# Side-chain swaps in a minibinder against a PIN domain

The binder covered a largely helical surface of a PIN domain from Pseudomonadota, where hydrophobic side chains lay among charged and polar ones. The starting design had 63 residues and met this surface with two helices and the loop between them.

Target sequence: MKVAIDTNILVRLFVIDDEKQHRQSLEILDQAENIIIPTTVFCETIWVLRRLYQQSNHDIYYKLSYFLTHPKLIYAQAEVEAGFAFMQEGGDFADGVNEYAGSQLGAESFATFDQKAIKLFKKLGKNIYSHS

Starting design: MTKEEIEKEIKILKEQMNKIILIILKFFIEGFKSEEDRKEYEKALKIKIKQQKILKELRKLLQ

The two are predicted to dock like this:
């Protein structure tokens, strides 16, 4: 069976504060023919690990990049890579995803109120919307 | 223990926990090829659960 997973299934693979749910997540991944992870699930999982479990961007990237070698996984690779690239610069994963996904839809610039994100995107050569 | 000593212990523990989680993830990625693999997974899982408990206790000392 090809199975799409939600955020809680993915989080329980990395945080074992509920052993039963961890084992249930492992069983789902083991029995599935393919495991489909929507990009929104990556965004929410990384936010949860970052904010609620106080994991660093480096540690999250390290564990997730290894997990993503799993041969059964299906996900939007370009969007996830854009999120990781921005995260490695110290930004939020979701901002990297959103800037990339917007550009693929034809956006010529990215608008945000987040001054840290603006600084980082300009460093990366991205076109930030200017109101001046 | 001082705040600095507790924070150093937390850093060391988190590094150890990262190593243990990679062992667990290996079995997700490669699957279980033998009963020895399942035993190794169960051993790593017990270690990870203990490490998470210790981390929780160390963080309480910083409050």
């Amino acid at each position: 069976m090809k199975v799409a997973i939600d955020t809680n299934i993915l989080v329980r693979l990395f945080v074992i504060d509920d052993e039963k749910q961890h084992r249930q997540s492992l069983e789902i991944l083991d029995q599935a023919e393919n495991i489909i992870i929507p990009t929104t699930v990556f965004c929410e999982t990384i936010w949860v690990l970052r904010r609620l479990y106080q994991q660093s961007n480096h540690d999250i990237y390290y564990k997730l990049s290894y997990f993503l070698t799993h041969p059964k996984l299906i996900y939007a690779q370009a969007e996830v890579e854009a999120g990781f690239a921005f995260m490695q610069e110290g930004g939020d994963f979701a901002d990297g995803v959103n800037e990339y996904a917007g550009s693929q839809l034809g956006a010529e610039s990215f608008a945000t109120f987040d001054q840290k994100a603006i600084k980082l995107f300009k460093k990366l050569g991205k076109n930030i919307y200017s109101h001046s | 223990m001082t705040k600095e000593e507790i924070e150093k212990e937390i850093k060391i523990l988190k590094e150890q926990m990262n190593k243990i989680i990679l062992i667990i993830l290996k079995f997700f990625i490669e699957g279980f090829k033998s009963e020895e693999d399942r035993k190794e997974y169960e051993k790593a899982l017990k270690i990870k659960i203990k490490q998470q408990k210790i981390l929780k206790e160390l963080r309480k000392l910083l409050q």

Binder helix 1 lay against target Phe14, Tyr66 and their neighbors, while helix 2 ran past target Ile16, His22 and Arg23. All structures and statements about binding here came from computed predictions, with nothing measured. Each step was made on, and compared with, the working design, meaning the best so far.

## 1. E42Y

The calculation strongly disfavored E42Y. Binder Glu42, on helix 2, had formed a salt bridge with target Arg23. With tyrosine there, no reliable complex was predicted, suggesting that a neutral ring could not replace the carboxylate.

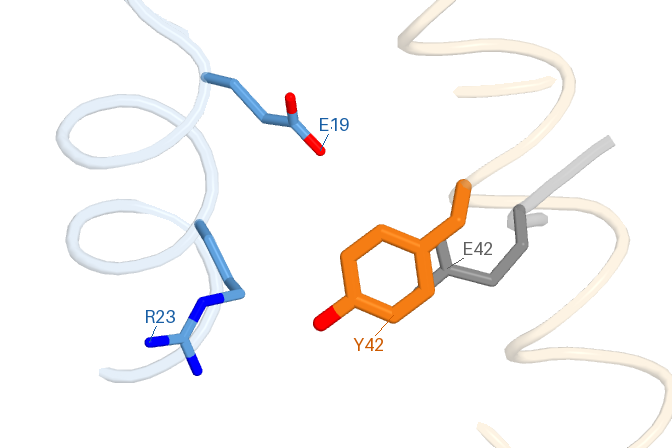
E42Y near target Glu19 and Arg23, with the old side chain gray, the new one orange and target residues blue. Throughout, dashed lines are the polar contacts of just the one model drawn; the text follows the consensus of the predictions, so the two can differ.

## 2. I21M, F28T, I29V and R59Y

Together, I21M, F28T, I29V and R59Y came out ahead in the prediction and entered the working design. On binder helix 1, Met21 kept target Phe14 and Lys63 and also reached Ile16. The smaller Thr28 gave up target Leu13, His22 and Leu29 but retained Leu26, and both it and binder Val29 now met target Phe67.

On helix 2, Tyr59 added a hydrogen bond to target Gln54. Elsewhere, binder Asn18 and Glu30 gained hydrogen bonds to target Lys63 and Tyr66, respectively. No single swap could be credited.

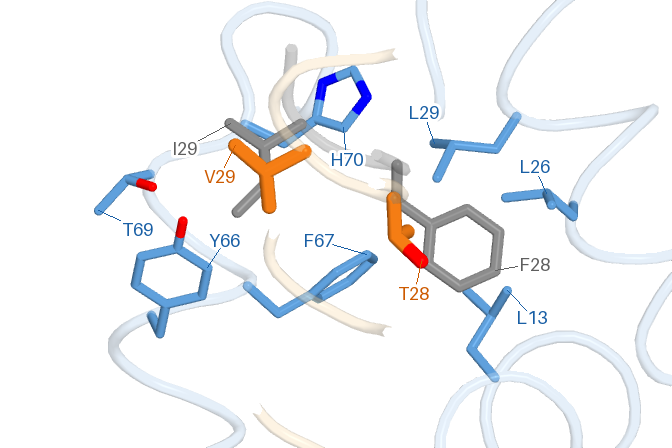
F28T and I29V with target Leu13, Leu26, Leu29, Tyr66, Phe67, Thr69 and His70.

## 3. V29A, E42S, K48V and Y59L

V29A, E42S, K48V and Y59L fell far behind in the prediction, yielding no dependable pose. Binder Val29 had rested on target Tyr66, Phe67 and His70, while helix 2 residues Glu42, Lys48 and Tyr59 had engaged target Arg23, Ile16 and Gln54, respectively. All the replacements were smaller, and lost packing may have compounded the removal of the salt bridge.

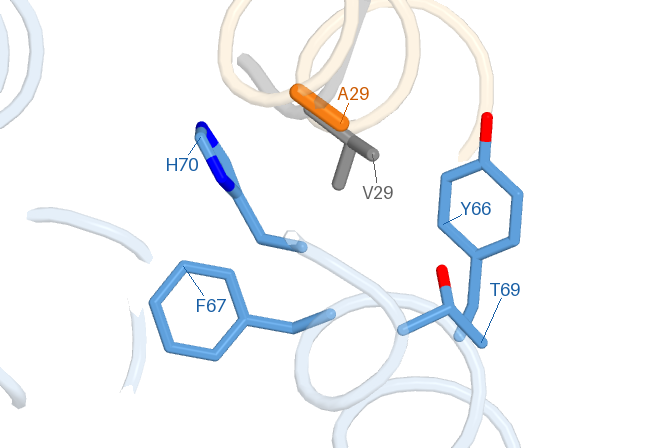
V29A beside target Tyr66, Phe67, Thr69 and His70.

## 4. K48Q

K48Q was strongly favored by the calculation and was carried forward. Lysine and glutamine both lay against target Ile16 from helix 2, and binder Tyr59 actually lost its hydrogen bond to target Gln54, so the contacts did not explain the gain. Removing a charge beside a hydrophobic side chain may have helped.

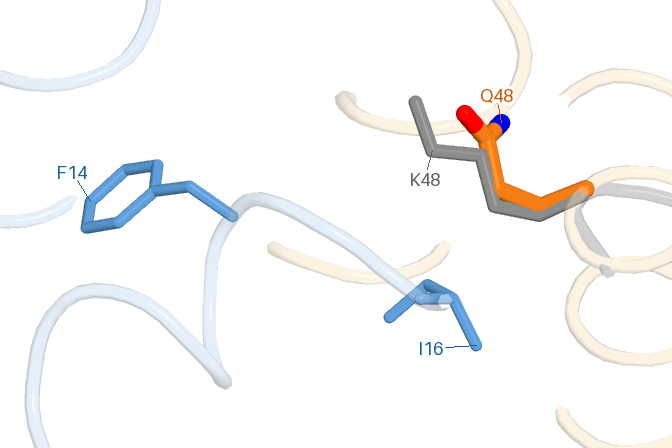
K48Q near target Phe14 and Ile16.

## 5. Q48L and Y59T

The helix 2 pair Q48L and Y59T came out behind in the prediction. Binder Leu48 still touched target Ile16, but the short Thr59 had no lasting contact where tyrosine had leaned on target Gln54. Lost reach was a plausible cause, although neither swap was isolated.

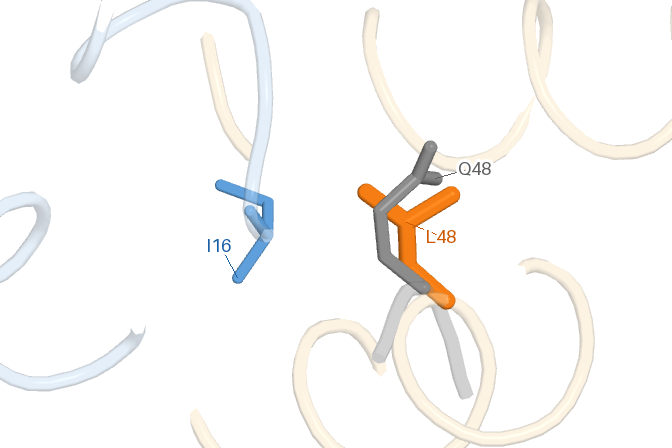
Q48L next to target Ile16.

## 6. L25Y and Q52R

With L25Y and Q52R, the design was heavily disfavored by the calculation and could not be placed reliably. Binder Leu25, on helix 1, had nestled against target Phe14, Lys63 and Tyr66, and Gln52, on helix 2, against target Ile16 and Asp17. Either larger replacement could have crowded its site.

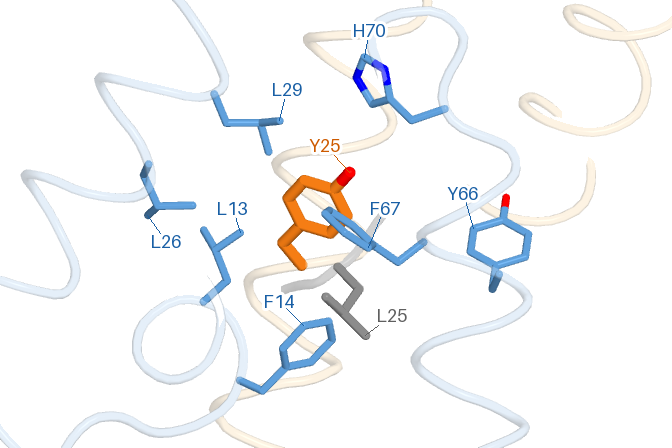
L25Y among target Leu13, Phe14, Leu26, Leu29, Tyr66, Phe67 and His70.

## 7. K26G and F32E

The calculation favored K26G with F32E, and both joined the working design. Binder position 26, on helix 1, only grazed target Tyr66 before and after. In the loop, Phe32 had brushed target Leu26, whereas Glu32 made no persistent contact.

Any benefit was probably indirect. Binder Leu22, Phe27 and Lys33 gained packing against target Tyr66, Leu26 and Asp30, respectively, although other contacts lapsed, including the backbone hydrogen bond between binder Thr28 and target His70.

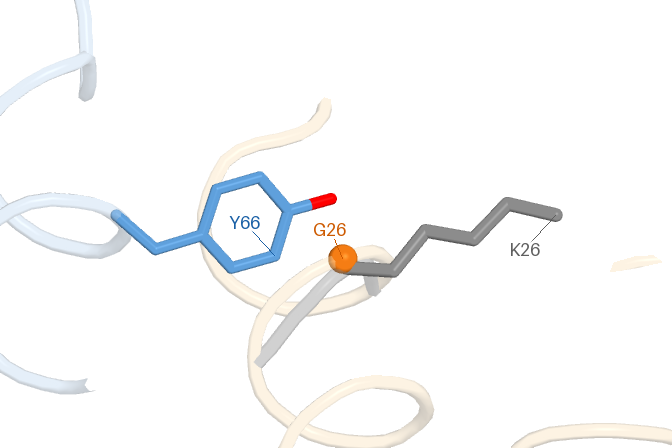
K26G beside target Tyr66.

## 8. Y41W and I49Y

Y41W and I49Y, both on helix 2, left the design far behind in the prediction. Binder Trp41 stayed on target Leu26 but lost tyrosine's hydrogen bond to target His22. Binder Tyr49 bonded to that histidine instead, while keeping target Ile16 and Glu19. Binder Phe27, Lys33 and Leu45 all lost packing, hinting that the larger rings disturbed the fit.

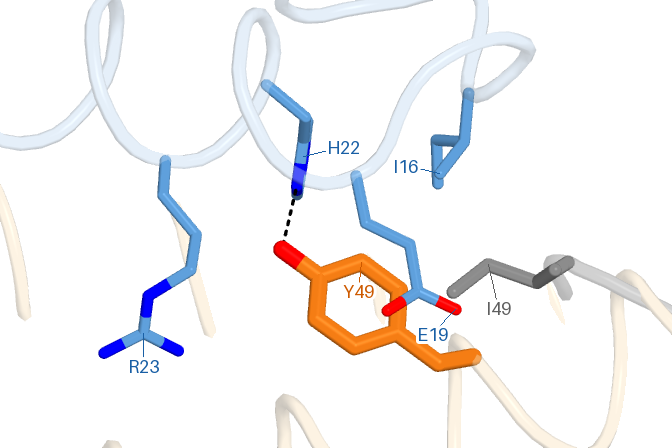
I49Y with target Ile16, Glu19, His22 and Arg23.

## 9. E42F

E42F was disfavored by a wide margin in the calculation. The binder's phenylalanine lay against target Arg23 but could not form glutamate's salt bridge. As with tyrosine in step 1, a ring appeared to be a poor substitute for the negative charge.

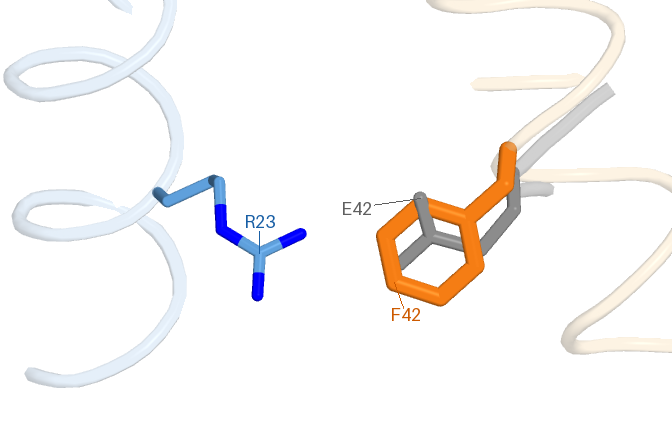
E42F next to target Arg23.

## 10. Y59L

The prediction put Y59L behind the working design. Binder Tyr59 had rested on target Gln54, which leucine scarcely reached, and more distant contacts with target Tyr66 and Asp30 also disappeared. Like the threonine in step 5, leucine seemed too short for this end of helix 2.

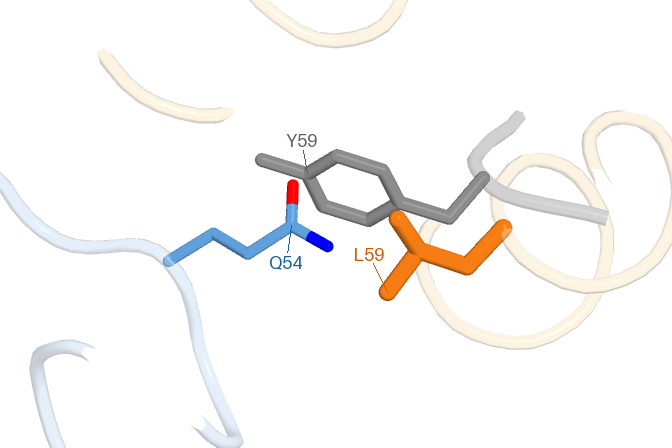
Y59L near target Gln54.

## 11. I24T

On its own, I24T was strongly disfavored by the calculation. This helix 1 residue made only glancing contact, with target His22 before and Ile16 after. Yet binder Asn18, Met21 and Leu22 lost packing against target Asp59, Ile16 and Tyr66, respectively. Isoleucine may have supported the helix's position in a way that the smaller, polar threonine could not.

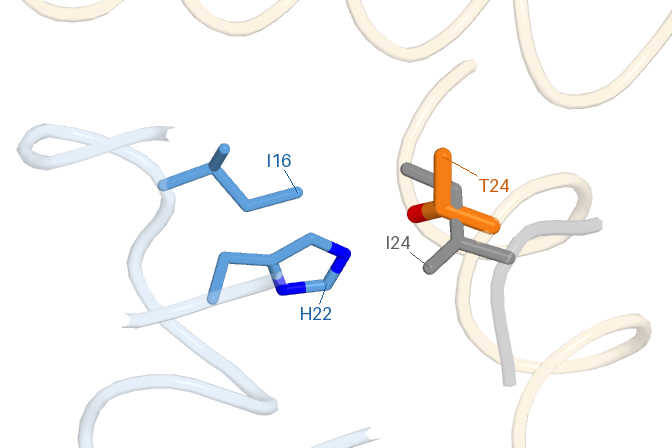
I24T near target Ile16 and His22.

## 12. K14Q

K14Q came out about level in the prediction and was not kept. From helix 1, lysine and glutamine each formed a hydrogen bond to the backbone of target Gln54, so the positive charge appeared dispensable.

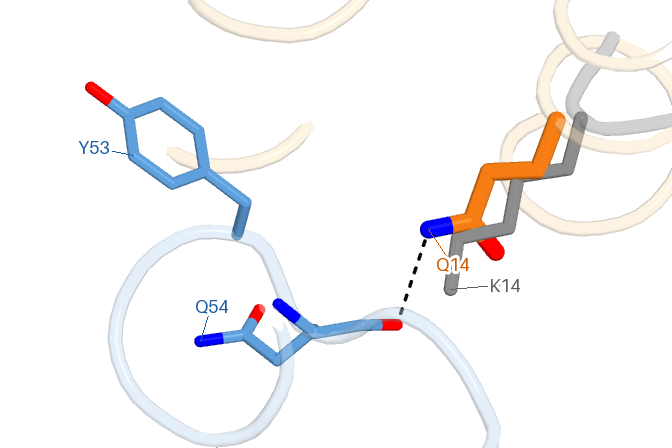
K14Q beside target Tyr53 and Gln54.

## 13. M21L, L22F, T28V and V29I

The calculation was essentially indifferent to M21L, L22F, T28V and V29I, and the working design stood. Binder Leu21 lost target Ile16, while Phe22, Val28 and Ile29 added target Lys63, Leu13 and Tyr66, respectively. This face of helix 1 apparently tolerated some hydrophobic exchange, though gains and losses may have canceled.

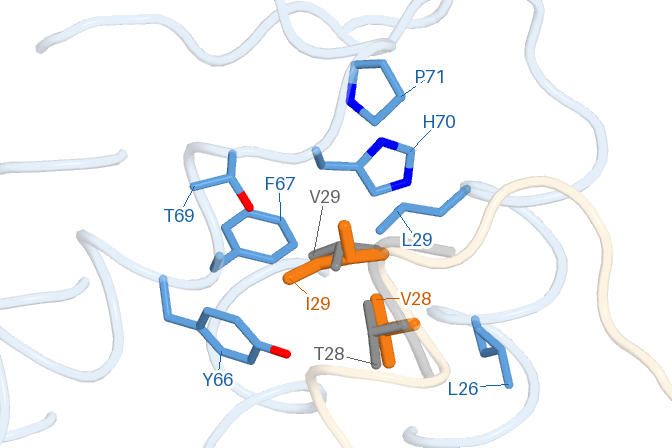
T28V and V29I with target Leu26, Leu29, Tyr66, Phe67, Thr69, His70 and Pro71.

## 14. E42Q

E42Q came out behind in the prediction, though by less than the aromatic swaps there. The binder's salt bridge to target Arg23 became a hydrogen bond. Because glutamine has nearly the shape of glutamate, this was the clearest sign that the charge itself mattered.

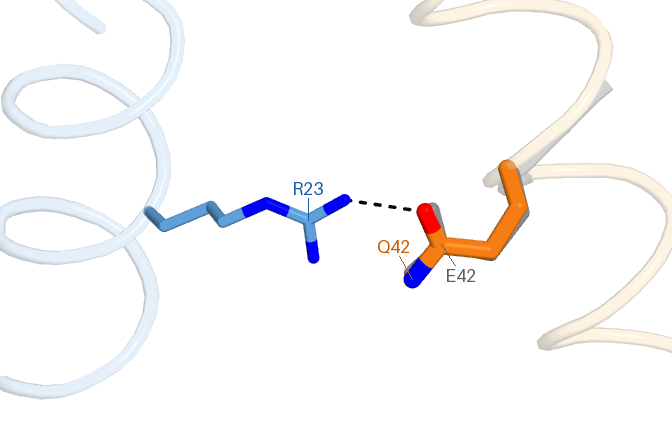
E42Q next to target Arg23.

## 15. G26S, K33R, E42R and I49M

The calculation heavily disfavored the combination of G26S, K33R, E42R and I49M. Binder Ser26 settled against target Tyr66, Arg33 in the loop kept the salt bridge to target Asp30, and Met49 retained target Ile16 and Glu19. Binder Arg42, however, lost hold of target Arg23. Like-charge repulsion was the likeliest cause, but it was not tested alone.

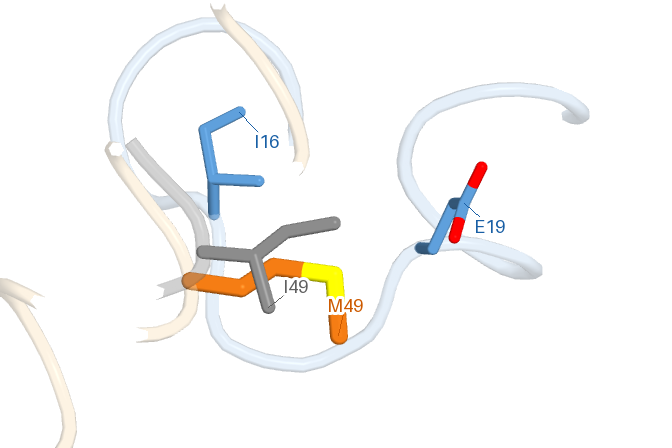
I49M near target Ile16 and Glu19.

## 16. L25D and L45Y

L25D with L45Y trailed far behind in the prediction, giving no credible complex. Binder Leu25 had sat among target Phe14, Lys63, Tyr66 and Phe67, a largely aromatic site where burying aspartate would probably be costly. On helix 2, tyrosine may also have been too bulky for Leu45's place against target Ile16 and His22.

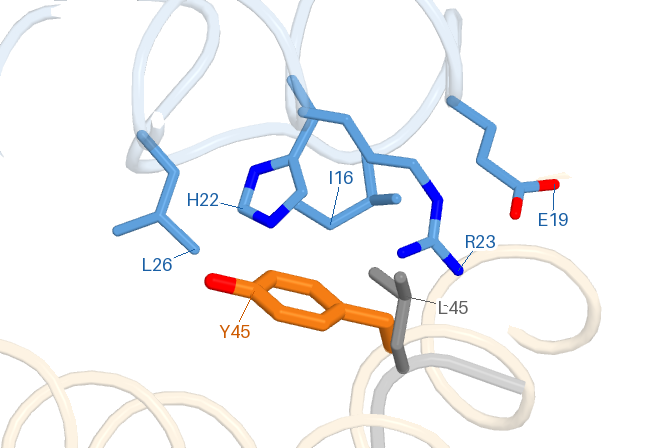
L45Y laid onto the earlier design's pose, with target Ile16, Glu19, His22, Arg23 and Leu26.

## 17. Y41L and I49R

Y41L and I49R were strongly disfavored by the calculation, and the binding pose became uncertain. Leucine lacked the hydroxyl with which binder Tyr41 had bonded to target His22. Arginine put a charge where binder Ile49 had touched target Ile16 and Glu19. Either could have been responsible, and any attraction to Glu19 evidently did not compensate.

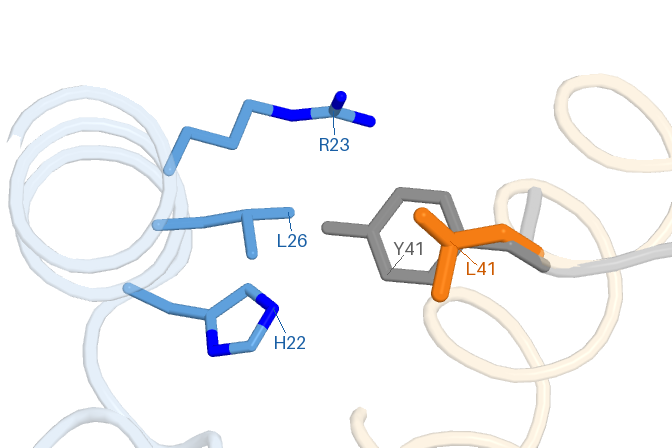
Y41L laid onto the earlier design's pose, with target His22, Arg23 and Leu26.

## 18. I24S, T28Y, Y41Q and I49N

The prediction placed I24S, T28Y, Y41Q and I49N far behind, with no trustworthy pose. Binder Ile24, Tyr41 and Ile49, near target His22, Leu26 and Ile16 respectively, all became smaller polar residues, while a ring replaced Thr28 against target Leu26 and Phe67. Lost hydrophobic surface probably contributed, consistent with step 11.

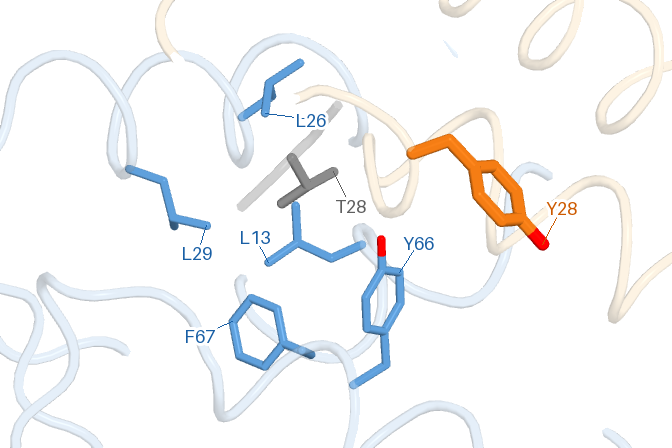
T28Y laid onto the earlier design's pose, with target Leu13, Leu26, Leu29, Tyr66 and Phe67.

## The resulting design

The best design came from step 7 and carried I21M, K26G, F28T, I29V, F32E, K48Q and R59Y. It finished far ahead of the start in the prediction, with a confidently modeled interface.

Final design: MTKEEIEKEIKILKEQMNKIMLIILGFTVEGEKSEEDRKEYEKALKIQIKQQKILKELYKLLQ

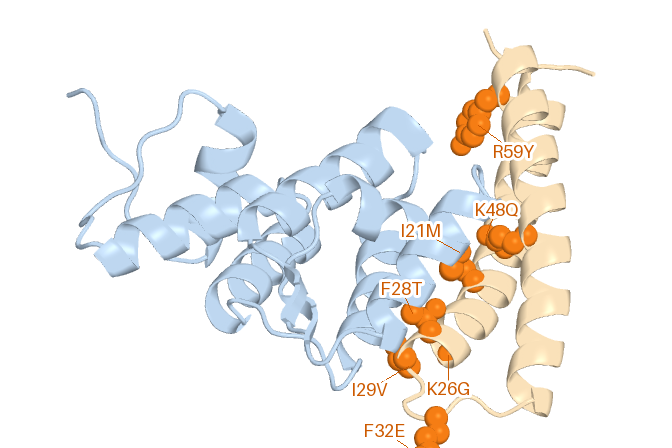
The whole final complex, with the target pale blue, the binder pale orange and side chains that differ from the start as orange spheres.

## What the predictions favored against this target

On binder helix 1, the predictions favored hydrophobic side chains at 21, 22, 25 and 29, covering target Phe14, Tyr62, Tyr66 and Phe67, with a compact residue at 28. Binder Ile24 was preferred to threonine despite little direct contact. Polar contacts bordered this patch, from binder Asn18 to target Asp59 and Lys63, and from binder Lys33 to target Asp30. Lysine or glutamine served at binder position 14.

On helix 2, the best-supported preference was for glutamate at 42, opposite target Arg23. Neutral glutamine was favored over lysine at 48, beside target Ile16, and tyrosine over leucine at 59, against target Gln54. Binder Tyr41, Leu45 and Ile49 completed the interface around target Ile16, His22 and Leu26, although they were changed only in combinations.

The predictions argued against removing the negative charge at binder position 42 or shortening the side chains at 24 and 59. With less certainty, they also disfavored bulky rings at 25, 45 and 49, and charges at 25 and 49.